# Variants of an antibody Fv designed against a Mucilaginibacter response regulator

The target was a response regulator transcription factor from Mucilaginibacter, of which the sequence used may be a single domain. The site was a largely helical surface, with exposed aliphatic side chains bordered by polar residues and loops.

Target sequence: MGKHIVLIEDEADILDSTTLLLEHAGFRVSGFKAFTTLEEIVALQPDCFLLDENLPGISGHIMCILFKSKPPTKDIPVVLISANPAIKQMAAIGEADAYVGKPFEIRELIDVLTRVMV

Starting Fv: VH: QVQLQQSGPRLVRPSQTLSLTCAISGDSSSTDVAMWSWIRQSPSRGLEWLGRTILQLPGADDYAVSVKSRITVNPDTSRNQFTLQLNSVTPEDTALYYCARILLQDEEPIFYFAYWGQGTLVTVSS VL: QSALTQPASVSGSPGQSITISCTGTSSDIGRYDFVSWYQQHPDKAPKVLLYEVSKRPSGVSSRFSGSKSGNTASLTISGLQAEDQADYHCSSKASGKQQVFGGGTKLTVL

Predicted structure:
Amino acid sequence: MGKHIVLIEDEADILDSTTLLLEHAGFRVSGFKAFTTLEEIVALQPDCFLLDENLPGISGHIMCILFKSKPPTKDIPVVLISANPAIKQMAAIGEADAYVGKPFEIRELIDVLTRVMV
Amino acid sequence: QVQLQQSGPRLVRPSQTLSLTCAISGDSSSTDVAMWSWIRQSPSRGLEWLGRTILQLPGADDYAVSVKSRITVNPDTSRNQFTLQLNSVTPEDTALYYCARILLQDEEPIFYFAYWGQGTLVTVSS
Amino acid sequence: QSALTQPASVSGSPGQSITISCTGTSSDIGRYDFVSWYQQHPDKAPKVLLYEVSKRPSGVSSRFSGSKSGNTASLTISGLQAEDQADYHCSSKASGKQQVFGGGTKLTVL
Repeated sequence: MGKHIVLIEDEADILDSTTLLLEHAGFRVSGFKAFTTLEEIVALQPDCFLLDENLPGISGHIMCILFKSKPPTKDIPVVLISANPAIKQMAAIGEADAYVGKPFEIRELIDVLTRVMV
Repeated sequence: QVQLQQSGPRLVRPSQTLSLTCAISGDSSSTDVAMWSWIRQSPSRGLEWLGRTILQLPGADDYAVSVKSRITVNPDTSRNQFTLQLNSVTPEDTALYYCARILLQDEEPIFYFAYWGQGTLVTVSS
Repeated sequence: QSALTQPASVSGSPGQSITISCTGTSSDIGRYDFVSWYQQHPDKAPKVLLYEVSKRPSGVSSRFSGSKSGNTASLTISGLQAEDQADYHCSSKASGKQQVFGGGTKLTVL
């Protein structure tokens, strides 16, 4: 079966369009507008997190710090997406596995997701 | 402006636990997400990072490899403070202890210790 | 031994330029662009001079500049002044969610 992406993106149009494009590419996607509980996220058994950097309450790279610190999620790849030109530095702070700049071509995103999940 | 106030004992006996508290105050201290760290300084080793926590993310702690078997850094969001506990101390743990904040910003990835406490000289001696 | 290597001391005369080196490994300075430099006067907490190799926080003189090449970062102080006499510390992010410091450099202004 296709790999399972947990996508967190607070902008509804981006969340919906990215979900549809990734599903068309063969991924299974669980989309959220904000972080929910760690327990709920772990129960989804994600193969990868795809996090927008600019989220309500907490930055994506800071949430990546949490995921990389907790045993249930520490080995799950994290990809950050952002329009901020400093996304590379943010990904390094958060120990993210990769990053993608906004706006992105869907092929770029698919290539990155495929690479981090091998 | 963020201010860091340290408290705790200045003399600890070998084999006991060193405990220090860092209280955080200022305009954005309770609502900002930042890495709150402990750093110590001795004449022989200079500055040494010990570990960090994030107040809004309990359990998102990281520790220096050299002390990770003996250290805990605990956030206390209800008191807007965080603590250092270093177990089984020896005279080698005698140092000037600082708490410090790594500045994190949403728009710019700043990664340096912007704010420091006043320092607490802790002597480990019988 | 500190994780980053700095010279124990350097000296210079007023108006001169000096450079303080900070040598790490491919797991810290060679891997990340998160080098910072701190000035520490006697009995004071360290104060940041530079971050991200070469960036200055607001209020820090342009006389302080930084660079890196490979595993070595450098702090350059131009136009030395008496008040620059202090200890200088480098720091870097390192692999494994670590932070590392140099051993410190005592700058004497002659």

Numbering was sequential along each chain and followed no antibody scheme. All structures and outcomes came from computation, and none was measured experimentally.

In the starting model, VH residues lay against target I62, I65 and L66, while CDR-H3 and CDR-L1 together covered target A86, Q89, A92 and I93. Polar contacts included a salt bridge between VL K93 and target E95. Each mutant was built from, and compared with, the best design at that point, termed the parent.

## 1. VH D61T

VH D61 in CDR-H2, which grazed target S69, was replaced by threonine. If this replacement were made, binding would probably be compromised, so the parent was kept. The mutant could not be placed reliably on the target, and the aspartate's marginal contact did not explain the loss.

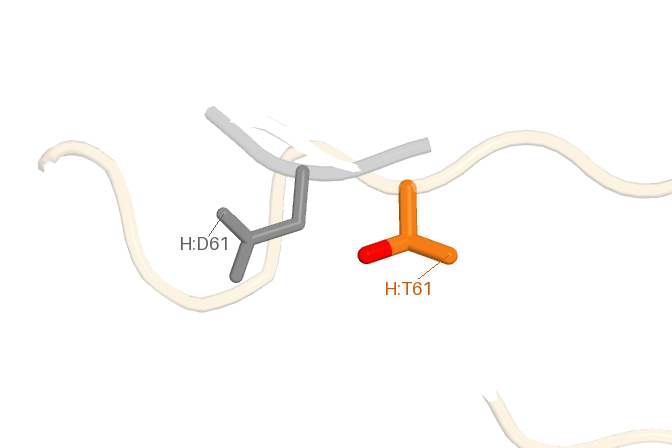
Close-up of VH D61T, with the old side chain gray and the new one orange; target residues, blue in other close-ups, are too distant to be drawn. Only one of the repeated predictions is pictured each time, with dashes for its possible hydrogen bonds; only those that persist from model to model count as bonds in the text.

## 2. VH A60L

Leucine replaced VH A60, a CDR-H2 residue in light contact with target I65, L66 and S69. The variant was predicted to perform far worse than the parent and was dropped. No dependable binding pose emerged, possibly because a branched side chain did not fit so close to the target helix.

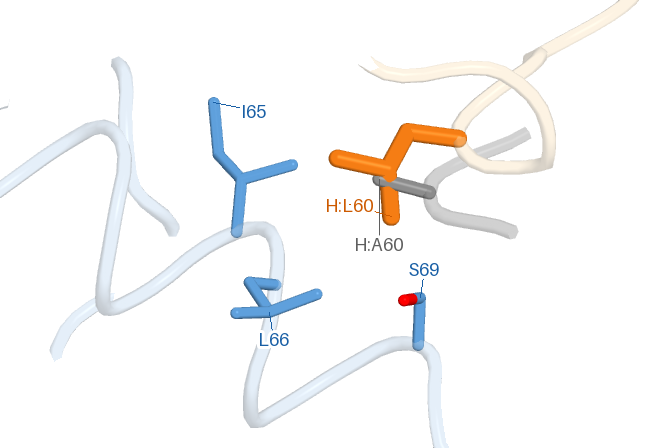
VH A60L with target I65, L66 and S69.

## 3. VH P109F

VH P109 in CDR-H3, which rested against target A86 and Q89, became phenylalanine. The model suggested that this left affinity much lower than before, and the parent stood. The mutant's placement was uncertain. Proline restricts the backbone while offering a compact nonpolar surface, and phenylalanine may have sacrificed both loop shape and fit.

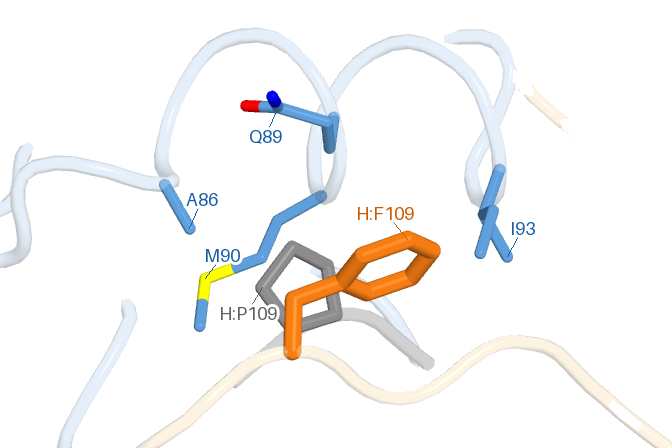
VH P109F with target A86, Q89, M90 and I93.

## 4. VH V33Y

Tyrosine replaced VH V33 in CDR-H1, where valine had packed against target I62. Scoring suggested better binding, and the mutant became the parent. The tyrosine retained target I62 and also reached target I58 in the adjacent loop, although VH M35 lost its packing against target I65. The larger ring probably covered more of this hydrophobic patch than valine could.

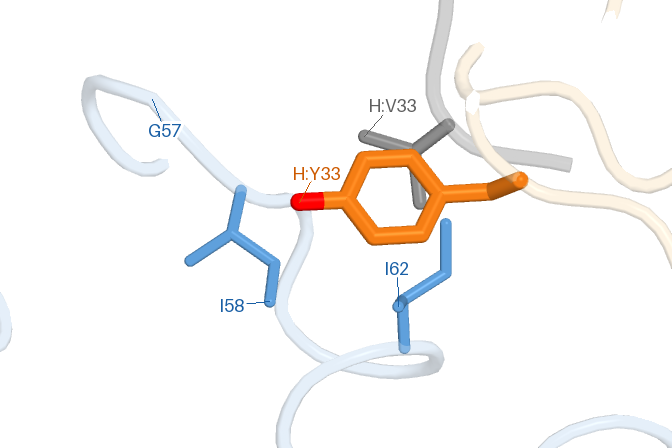
VH V33Y with target G57, I58 and I62.

## 5. VL E52N

VL E52 in CDR-L2, a hydrogen-bond partner of target Q89, was changed to asparagine. Predicted affinity was diminished relative to the parent, which was retained. Asparagine made no persistent target contact, and VL F34 no longer packed against target A92. The shorter side chain was probably unable to reach the target glutamine.

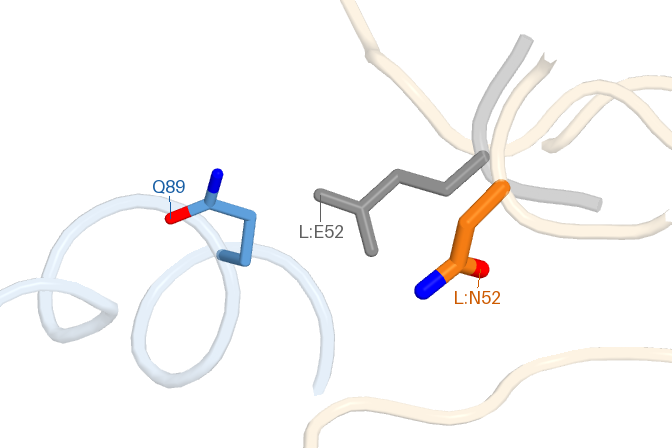
VL E52N with target Q89.

## 6. VH D106G

Glycine replaced VH D106 in CDR-H3, which was hydrogen-bonded to target S59. With this change, binding would probably be about the same, and the parent was kept. Glycine only brushed target M90, but VH L104 gained a backbone hydrogen bond to target H61 and packing against target I62. A small adjustment of the loop may have offset the lost bond.

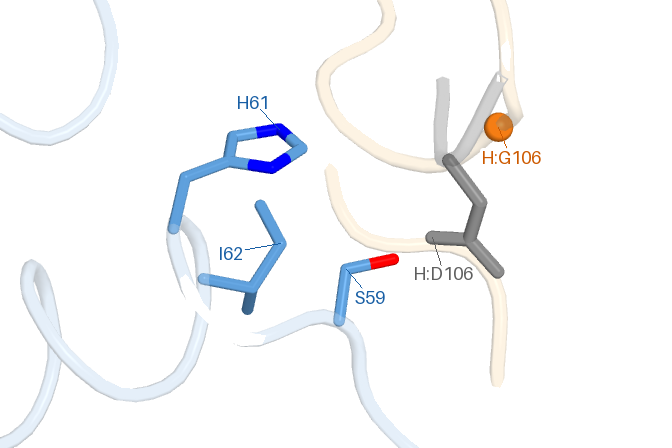
VH D106G with target S59, H61 and I62.

## 7. VH L57W

VH L57 in CDR-H2, only loosely in contact with target I62, I65 and L66 in this parent, became tryptophan. In the model, the variant performed worse than the parent and was set aside. Tryptophan packed against target L66 and K70. VH M35 regained target I65, VH E107 packed against target N54, and VH D106 hydrogen-bonded to the backbone of target S59. However, VL E52 lost its hydrogen bond to target Q89. The bulky ring may have shifted the Fv at a cost that the added contacts did not repay.

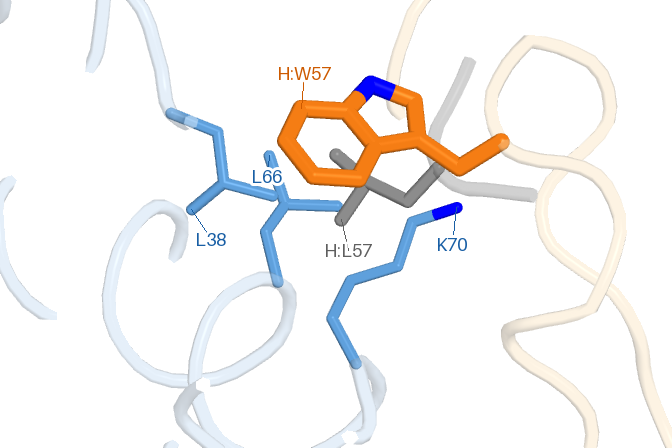
VH L57W with target L38, L66 and K70, with the parent superposed on the new pose.

## 8. VL F34N

Asparagine replaced VL F34 in CDR-L1, whose ring lay across target Q89, A92 and I93. The calculations put affinity far below its previous level, so phenylalanine was kept. No reliable pose was obtained. A small polar amide was presumably a poor substitute for a ring covering a mostly nonpolar helix face.

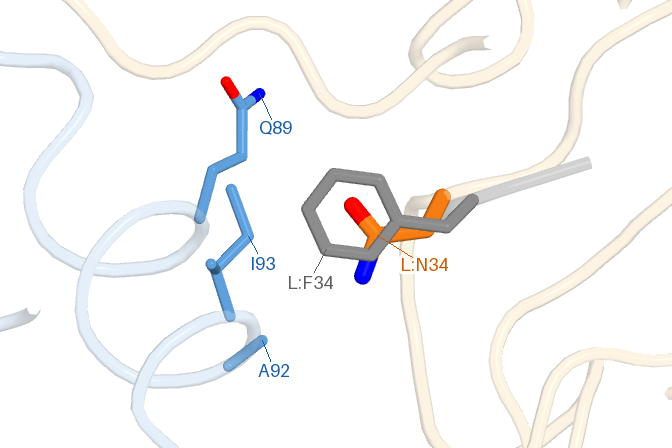
VL F34N with target Q89, A92 and I93.

## 9. VH L104W

VH L104 in CDR-H3, which made glancing contact with target I65 and I93, was changed to tryptophan. Scoring pointed to poorer binding, and the parent remained. Tryptophan hydrogen-bonded to target H61 and packed against target H61, I62 and I65, while VH P109 gained packing with target M90. These gains did not explain the decline, though accommodating the indole might have strained the loop.

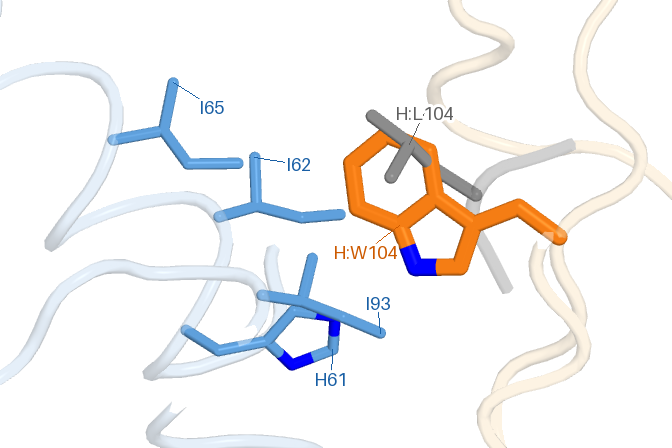
VH L104W with target H61, I62, I65 and I93.

## 10. VL Y32V

Valine replaced VL Y32, a CDR-L1 residue resting on target A92. Predicted affinity was greatly diminished, and the replacement was not carried forward. Valine held no lasting contact with the target. Because alanine projects so little from its helix, covering it from this position probably required the reach of the ring.

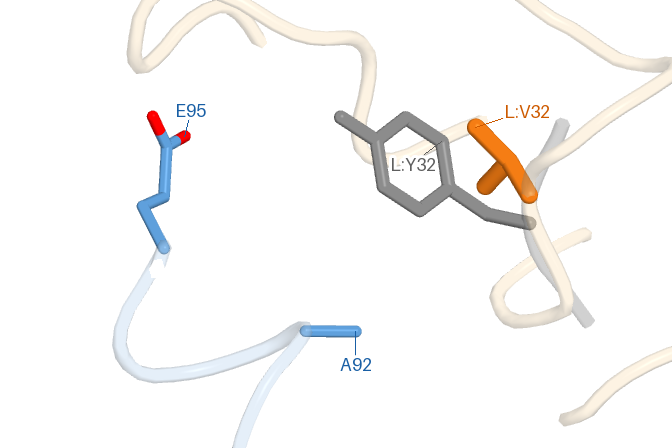
VL Y32V with target A92 and E95.

## 11. VH I110L

VH I110 in CDR-H3, which skimmed target I93, was exchanged for its isomer leucine. If this exchange were made, binding would probably be improved, and the mutant became the parent. Leucine had no consistent target contact, so direct interactions did not account for the gain. Removing the β-branch may have eased the loop conformation between the contact residues VH P109 and VH F111.

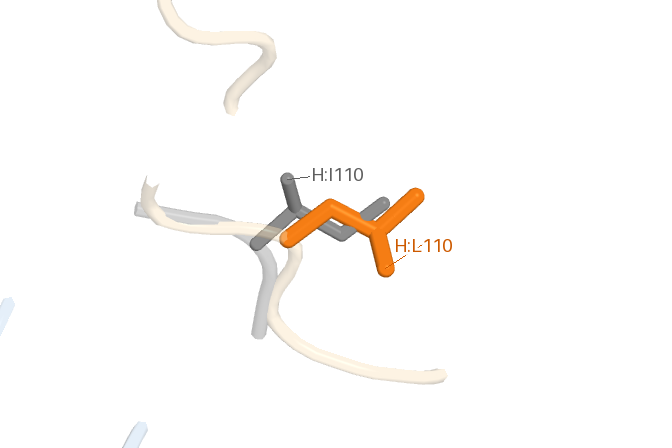
VH I110L, with no target residue near enough to be drawn.

## 12. VH M35F

Phenylalanine replaced VH M35 in CDR-H1, which touched target I65 only lightly in this parent. The variant was predicted to outperform the parent and succeeded it. Contact with target I65 remained marginal and offered no explanation. The more rigid side chain may instead have supported the surrounding binder loops.

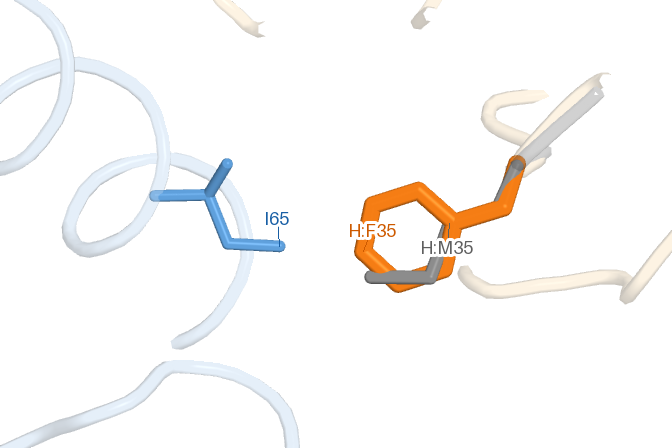
VH M35F with target I65.

## 13. VH A60H

VH A60, now in faint contact with target I65 and S69, became histidine. The model suggested lower affinity than before, so alanine stayed. Histidine packed against both target residues, but packing was lost between VH I54 and target I65 and between VL K97 and target E95. Taken with the leucine mutant, this suggested that added bulk here disturbed the seating of the Fv.

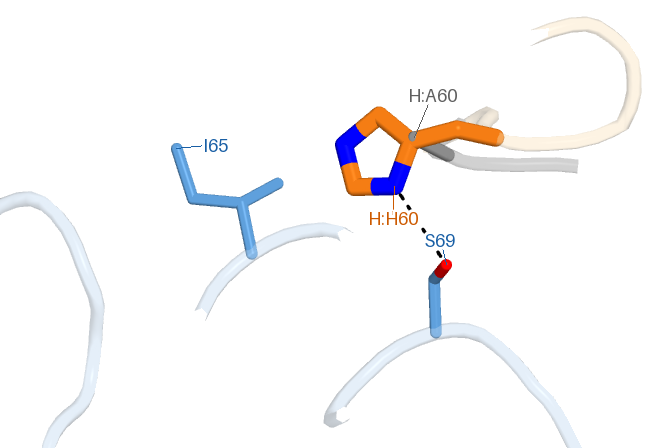
VH A60H with target I65 and S69.

## 14. VL F34Y

Tyrosine replaced VL F34, adding a hydroxyl to the ring that covered target Q89, A92 and I93. Scoring suggested much poorer binding, and the parent was retained. The complex could not be modelled with confidence. The hydroxyl may have lacked room or a hydrogen-bond partner, and the tyrosine and asparagine mutants together implied a snug, nonpolar environment.

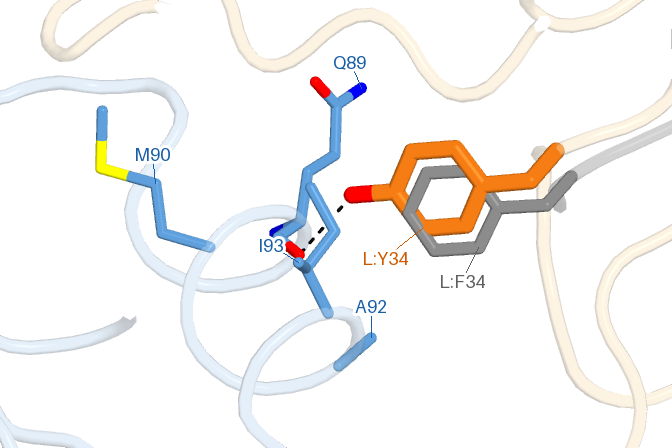
VL F34Y with target Q89, M90, A92 and I93.

## Best design and preferences of the site

The best design carried VH V33Y/M35F/I110L. It was predicted to bind far better than the starting Fv, and its interface was modelled with confidence.

Final Fv: VH: QVQLQQSGPRLVRPSQTLSLTCAISGDSSSTDYAFWSWIRQSPSRGLEWLGRTILQLPGADDYAVSVKSRITVNPDTSRNQFTLQLNSVTPEDTALYYCARILLQDEEPLFYFAYWGQGTLVTVSS VL: QSALTQPASVSGSPGQSITISCTGTSSDIGRYDFVSWYQQHPDKAPKVLLYEVSKRPSGVSSRFSGSKSGNTASLTISGLQAEDQADYHCSSKASGKQQVFGGGTKLTVL

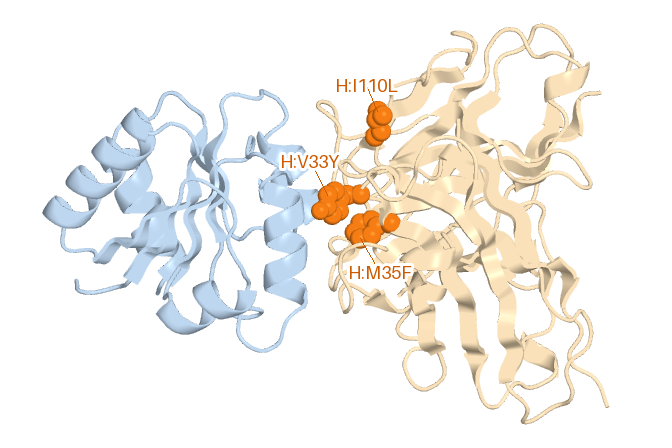
The final complex, with the target pale blue, the Fv pale orange and the side chains of VH V33Y/M35F/I110L as orange spheres.

The predictions favored nonpolar coverage of both helical stretches. On one, aromatic VH Y33 spanned target I58 and I62, while aliphatic VH L104, I54 and L57 met target I62, I65 and L66, respectively. On the other, compact VH P109 and the rings of VH F111, VL Y32 and VL F34 covered target A86, Q89, A92 and I93. Phenylalanine at VH 35 and leucine at VH 110 were preferred despite little or no direct contact.

Among polar positions, the predictions favored glutamate at VL 52, long enough to reach target Q89, whereas the VH D106 side chain was dispensable. The final model also kept the salt bridge from VL K93 to target E95, and backbone-mediated hydrogen bonds linking VH P58, VH E107 and VL K97 to target K70, N84 and K68, respectively. These positions, like VH I54 and F111, were not varied.

The predictions argued against enlarging VH A60, placing tryptophan at VH 57 or 104, or placing threonine at VH 61. They strongly disfavored a bulky ring at VH 109, a short side chain at VL 32 and added polarity at VL 34. Overall, they favored side chains that suited the existing pose over those that merely added contacts.